Side-chain changes in a nanobody against RelE

This site on RelE, an addiction module toxin from Methanobrevibacter, posed a problem of mixed chemistry. Its strands and loops put hydrophobic side chains beside charged and polar ones, so a nanobody had to cover the greasy surface without leaving polar groups short of partners. The structures and binding effects here were all computed rather than measured, and may be mistaken.

Target sequence: MKKYKIQIIRKYKNYLDDLKKSNLSLQNQLCDKIKEIQKNPYKSKFKTIKNTDGCRRARSGDYRIIYFVERETIFITKIDLRKNIYKSNSNVKNFNNNIT

Starting nanobody: QVQLVESGGGMVQPGGSLRLSCAASGFTFRNRIMSWVRRAPGKGPEWVSYIVGIFDAILYADSVKGRFTISRDNAKNTLYLQMNSLKPEDTALYYCARVNGARGGRDYWGQGTQVTVSS

The two are predicted to dock like this:
């Protein structure tokens, strides 16, 4: 049985953690969808996104979860409302500075 | 014809720093998922970092967080890995790779550049 690890960008991990206090129902909804992705990230309802190198999206109410799979790991790269999900945020943070 | 050419490896003492470069040709990696991957002697490949261009997202393996920084220069089509506070366990052949999420893997990678951390 193949078990996928989940890796979530810190920004969205923090967002999910904050939801435990501010909106537990939404936290449960999004986490349940992530568990569904973990069980089978290639389900047909998790559609590939054009021009993203095979990123996939899962729907959870008004939210979208974007991820990609590499080997045995699922990388959750964005969790946001449908209207925001395809926006680039390249000028929000300097990549070189935010991680060191 | 896609090419990825890594450079900047070498020998350093523990605590030292190195900066790796990956020159890409045959494609523009501005919106691509790009990765640094390493293979230590006798071990399988281990992901080090991802940059997800379309979403401006960066991920690091726990073993390198706070020490390594991935970056890119889209005008030069070049990916970088700044490695600080190097440890003997960072000794590995380091590859730059392009990720194909539809296949769950990497579809192009270079020959690698050797990093050796030893006193």
């Amino acid at each position: 049985m193949k078990k996928y690890k989940i890796q979530i960008i810190r920004k969205y991990k923090n967002y999910l953690d904050d939801l435990k206090k501010s909106n537990l129902s939404l936290q449960n909804q999004l986490c349940d969808k992530i568990k569904e992705i973990q069980k089978n990230p290639y389900k047909s309802k998790f559609k590939t996104i054009k021009n993203t190198d095979g990123c996939r999206r899962a729907r959870s109410g008004d939210y979208r979860i974007i991820y990609f799979v590499e080997r045995e790991t699922i990388f959750i790269t964005k969790i946001d409302l449908r209207k925001n999900i395809y926006k680039s945020n390249s000028n929000v943070k300097n990549f070189n500075n935010n991680i060191t | 014809q896609v090419q990825l050419v890594e450079s900047g490896g070498g020998m350093v003492q523990p605590g030292g720093s190195l900066r790796l470069s990956c020159a890409a040709s045959g494609f523009t990696f501005r919106n691509r998922i790009m990765s640094w991957v390493r293979r230590a002697p006798g071990k399988g490949p281990e992901w080090v970092s991802y940059i997800v261009g379309i979403f401006d997202a960066i991920l690091y393996a726990d073993s390198v967080k706070g020490r390594f920084t991935i970056s890119r220069d889209n005008a030069k089509n070049t990916l970088y890995l700044q490695m600080n506070s190097l440890k003997p366990e960072d000794t590995a052949l380091y590859y730059c790779a392009r990720v194909n999420g539809a296949r769950g893997g990497r579809d192009y990678w270079g020959q690698g550049t050797q990093v050796t951390v030893s006193s």

Numbering runs sequentially along each chain, with no antibody scheme. At the start, the binder's Trp47, Tyr50 and Val52 covered a patch around target Phe68 and Phe75, while its Arg32 and Arg106 formed salt bridges with target Asp53 and Glu70, respectively. Each candidate was built on the best design so far, the baseline, and compared with it.

The binder with I58V was predicted to be comparable to the baseline. This CDR2 residue only grazed target Ile9 as either isoleucine or valine, so trimming a carbon probably had little to disturb. Ile58 stayed.

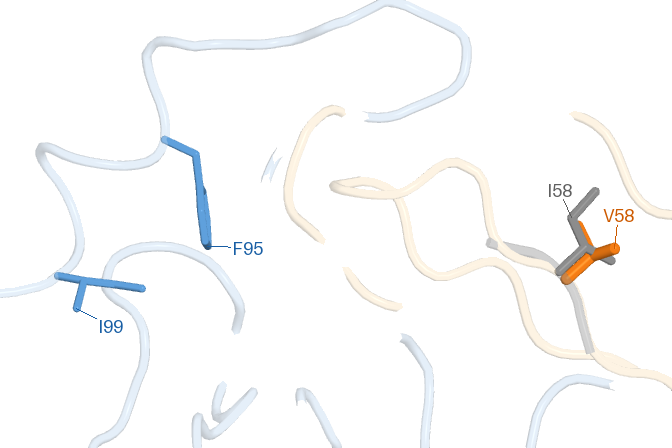
I58V with target Phe95 and Ile99, showing the old side chain in gray, the new one in orange and target residues in blue. In every panel, a dashed line is a polar contact in that particular model; only those that persist from model to model count as bonds in the text.

The V52H+D56M variant was predicted to bind far less strongly and was dropped. In CDR2, Val52 had rested against target Phe68, while Asp56 had brushed target Ser88 and Asn89. The variant had no reliable bound structure, and this candidate alone could not separate the changes.

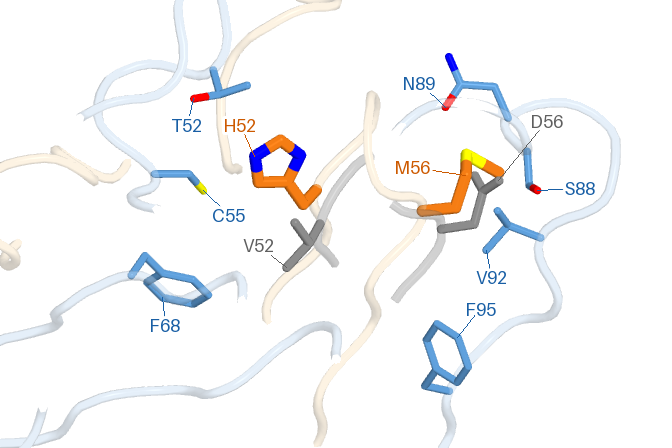
V52H+D56M with target Thr52, Cys55, Phe68, Ser88 and Asn89.

I51L appeared to leave predicted binding about the same. Neither isomer made lasting contact with the target from this CDR2 position, which fit the neutral result. The change was not kept.

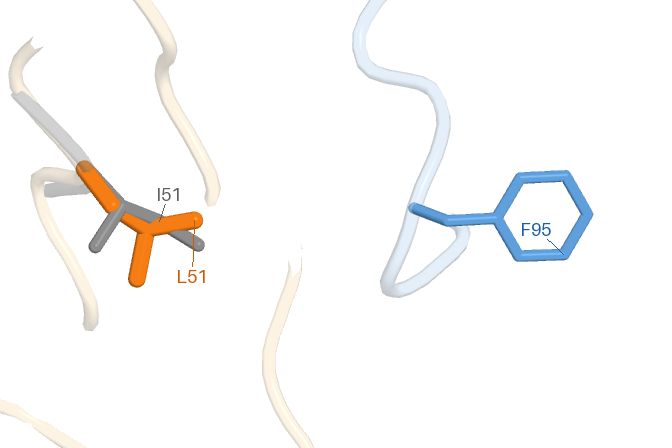
I51L with target Phe95.

As I read the prediction, R106Y was a large loss for binding. Arg106 in CDR3 had paired with target Glu70, despite lying near the like charge of target Arg71. With tyrosine the binder could not be placed confidently, perhaps because a neutral ring cannot form that salt bridge. Arg106 stayed.

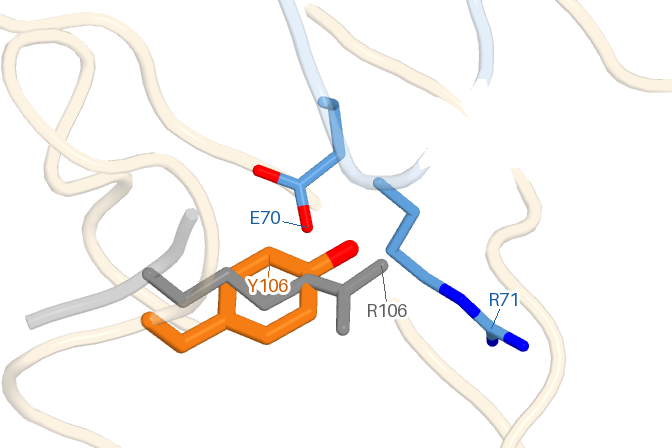
R106Y with target Glu70 and Arg71.

A57Y weakened predicted binding and was discarded. The CDR2 alanine had lightly touched target Ile9 and Thr77. A tyrosine may have been too bulky there, but the variant gave no dependable structure in which to check.

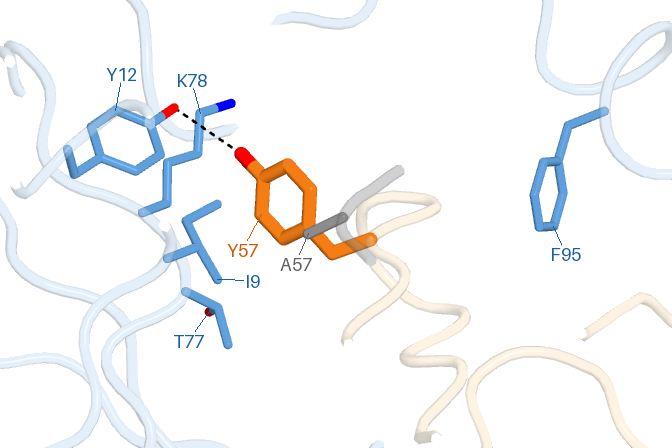
A57Y with target Ile9, Tyr12, Thr77 and Lys78.

The binder with R106F was computed to be far weaker than the baseline and was set aside. Like tyrosine, phenylalanine removed the charge facing target Glu70 and left the docking uncertain. Since the ring fared badly with or without a hydroxyl, I suspect the loss of arginine's charge or flexible reach.

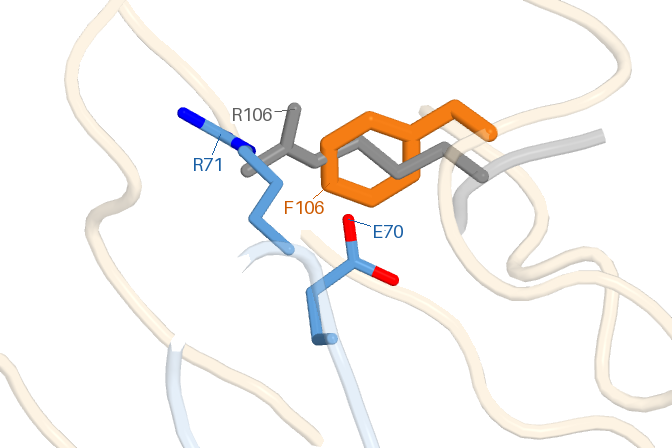
R106F with target Glu70 and Arg71.

With V52H alone, the variant was predicted to bind far less strongly, so Val52 stayed. Valine had offered target Phe68 a compact nonpolar surface, whereas the larger, more polar histidine gave no trustworthy placement. This change was enough to produce a large loss without D56M, whose own effect remained unknown.

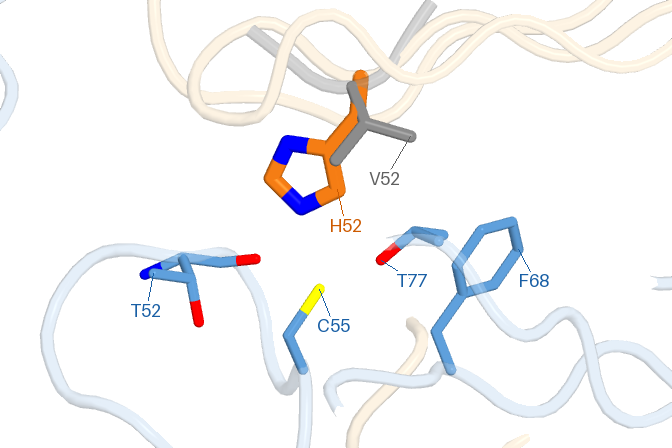
V52H with target Thr52, Cys55, Phe68 and Thr77.

L59Y appeared to improve predicted binding greatly and became the baseline. Leu59 in CDR2 had leaned on target Ile9 alone. Tyr59 lay against target Gln7, Ile8, Ile9, Phe75 and Thr77, and hydrogen bonded to the backbone of target Ile76 and Thr77. The binder also shifted, bringing its Phe55 and Ala57 against target Thr77. Tyrosine probably suited these strands because its ring could cover nonpolar surface while its hydroxyl satisfied the polar main chain.

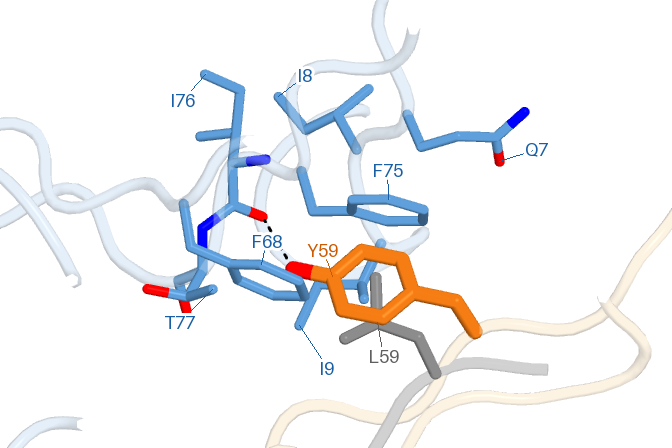
L59Y with target Gln7, Ile8, Ile9, Phe75, Ile76 and Thr77.

To my eye, R103E was a loss for predicted binding, and it was not kept. This CDR3 residue contacted target Tyr42 before and after, but elsewhere binder Ile54 lost its backbone hydrogen bond to target Asn89. The local contacts did not explain the cost of reversing the charge.

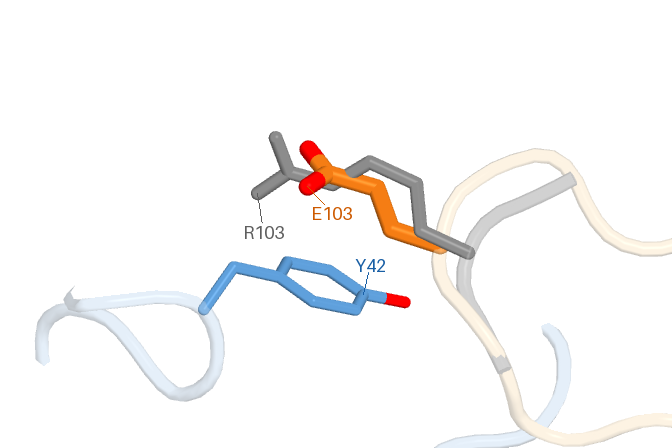
R103E with target Tyr42.

R32Y+Y59N sharply weakened predicted binding and was dropped. It removed both the CDR1 charge that paired with target Asp53 and the CDR2 ring that spanned the strands, and no credible complex emerged. Either change, or both, could have been responsible.

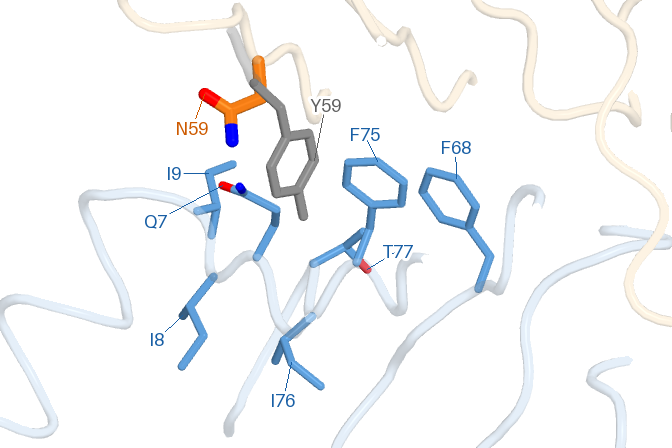
The Y59N change with target Gln7, Ile9, Phe75, Ile76 and Thr77.

The binder with Y59E was modelled as far weaker than the baseline, which stood. Glutamate still touched target Ile9 and found a hydrogen bond to the backbone of target Arg10, but gave up tyrosine's other contacts. Binder Tyr50 also lost its packing against target Glu70, and binder Ile54 lost its hold on target Asn89 and Phe95. A different hydrogen bond apparently could not make up for the ring's broad coverage.

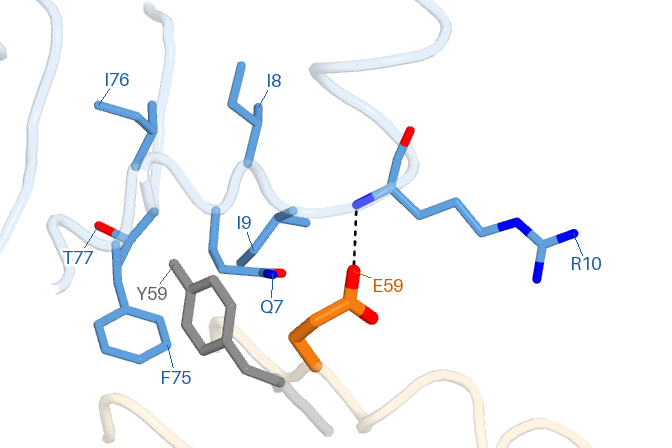
Y59E with target Gln7, Ile9, Arg10, Phe75 and Thr77.

The V99L variant was predicted to bind far less strongly, so Val99 stayed. Both side chains sat against target Glu70 from CDR3, leaving the loss unexplained by contacts. Leucine's extra length or different branching may have suited the base of the loop poorly.

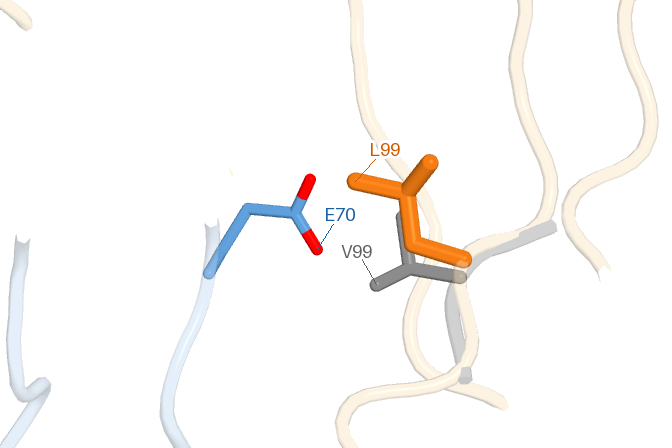
V99L with target Glu70.

G101P appeared to impair predicted binding and was discarded. Gly101 in CDR3 had made a main-chain hydrogen bond with the backbone of target Asp53. Proline, which lacks an amide hydrogen and restricts the backbone, packed against target Asp53 and Phe68 but lost that bond. Binder Tyr59 also lost its bond to target Thr77, and binder Ile54 its contacts with target Asn89 and Phe95. The salt bridge from binder Arg106 to target Glu70, absent in this baseline, returned along with the closeness to target Arg71, but apparently did not compensate.

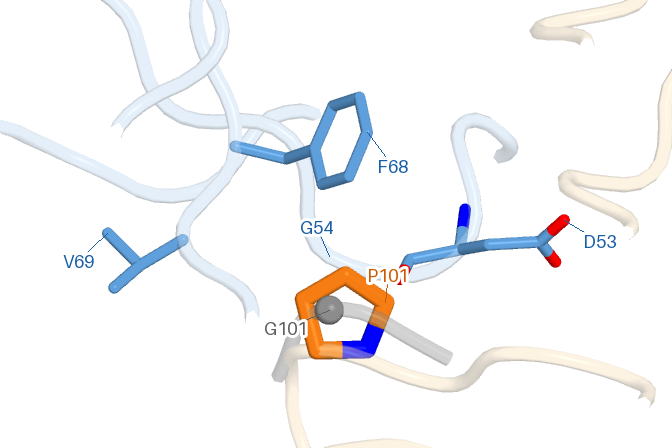
G101P with target Asp53, Gly54, Phe68 and Val69.

The way I see it, I54D was a large predicted loss, and Ile54 stayed. The CDR2 isoleucine had nestled against target Thr52 and Phe95, with a backbone hydrogen bond to target Asn89. Aspartate merely skimmed target Asn51 and Thr52, probably because a short, charged side chain was a poor substitute for nonpolar bulk.

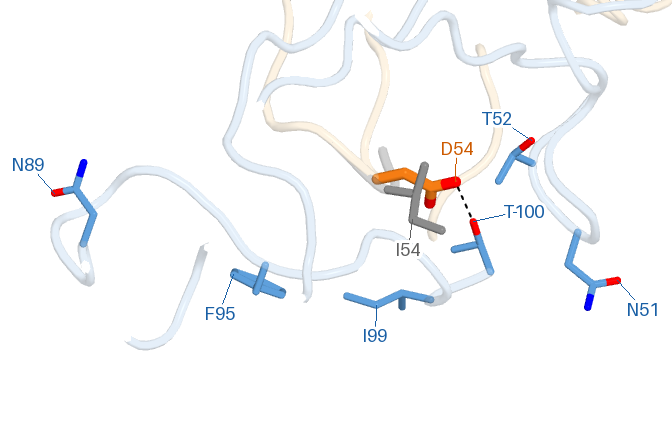
I54D with target Asn51, Thr52, Asn89 and Phe95.

R98K improved predicted binding and joined L59Y in the baseline. At the start of CDR3, both arginine and lysine made only glancing contact with target Asp53. The change kept the positive charge on a smaller end group, but the contacts did not reveal why that helped.

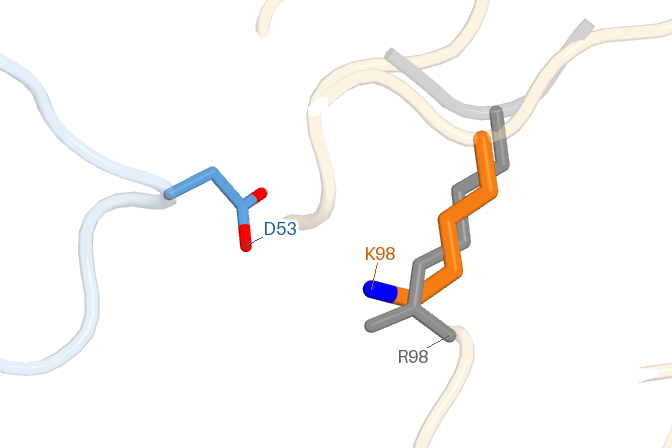
R98K with target Asp53.

The binder with Y59L, a reversion, was predicted to be far weaker than the baseline, so Tyr59 stayed. Leucine reached only target Ile9 and Phe75 and had no hydroxyl for the strand backbone. Elsewhere, binder Ile33 traded target Asp53 for Cys55, and binder Val52 lost contact with target Thr77. A new salt bridge from binder Lys98 to target Asp53 did not rescue it, supporting the earlier reading of tyrosine's role.

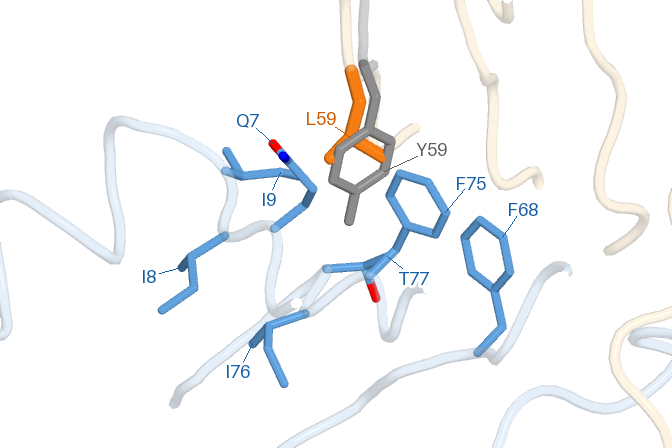
Y59L with target Gln7, Ile9, Phe75, Ile76 and Thr77.

The G101A+A102Y variant was predicted to bind more strongly, and both CDR3 changes were kept. Unlike proline, Ala101 preserved the backbone hydrogen bond with target Asp53, and it added packing against target Gly54 and Phe68. Where Ala102 had only brushed target Asp53 and Gly54, Tyr102 settled against them and target Thr48. Binder Tyr50 also regained a hydrogen bond to target Glu70. Filling space while keeping the backbone pairing was a plausible reason for the gain, though neither change was tested alone.

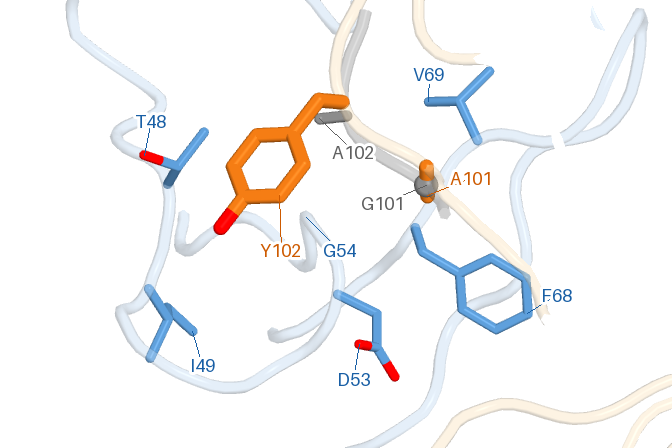
G101A+A102Y with target Thr48, Asp53, Gly54 and Phe68.

The best design overall carried L59Y+R98K+G101A+A102Y. It was predicted to bind far better than the starting nanobody, with a confidently modelled interface.

Final sequence: QVQLVESGGGMVQPGGSLRLSCAASGFTFRNRIMSWVRRAPGKGPEWVSYIVGIFDAIYYADSVKGRFTISRDNAKNTLYLQMNSLKPEDTALYYCAKVNAYRGGRDYWGQGTQVTVSS

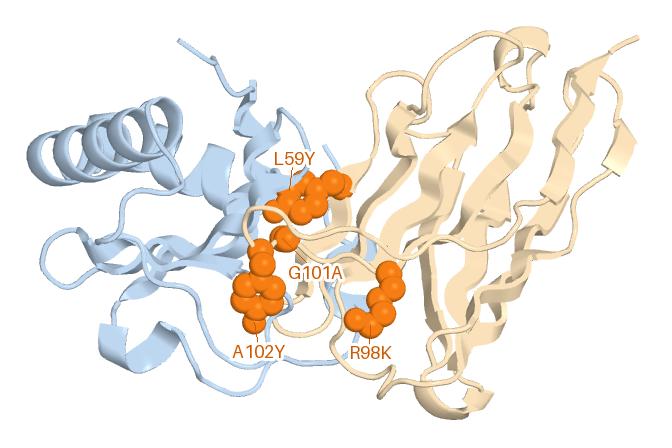
The final complex, with the target in pale blue, the binder in pale orange and the side chains changed by L59Y+R98K+G101A+A102Y as orange spheres.

For this target, the predictions most clearly favored tyrosine at binder position 59, covering the strands around target Ile9 and Phe75 while hydrogen bonding to their backbone. Nearby they favored nonpolar Val52 and Ile54 and a small Ala57 on the binder. In CDR3 they preferred Lys98, Val99, arginines at 103 and 106, and Ala101 together with Tyr102 against the target's Asp53 loop. The reason for Arg106 remained uncertain, since its salt bridge was absent from the final interface. The binder's Arg32 and Ile33 also held target Asp53, and its Trp47, Tyr50 and Phe55 supplied aromatic packing, though none was changed in isolation.

On the binder, the predictions argued against leucine or glutamate at 59, histidine at 52, acids at 54 or 103, leucine at 99, aromatic rings at 57 or 106, and proline at 101. They favored added packing that also kept the target's backbone supplied with hydrogen bond partners.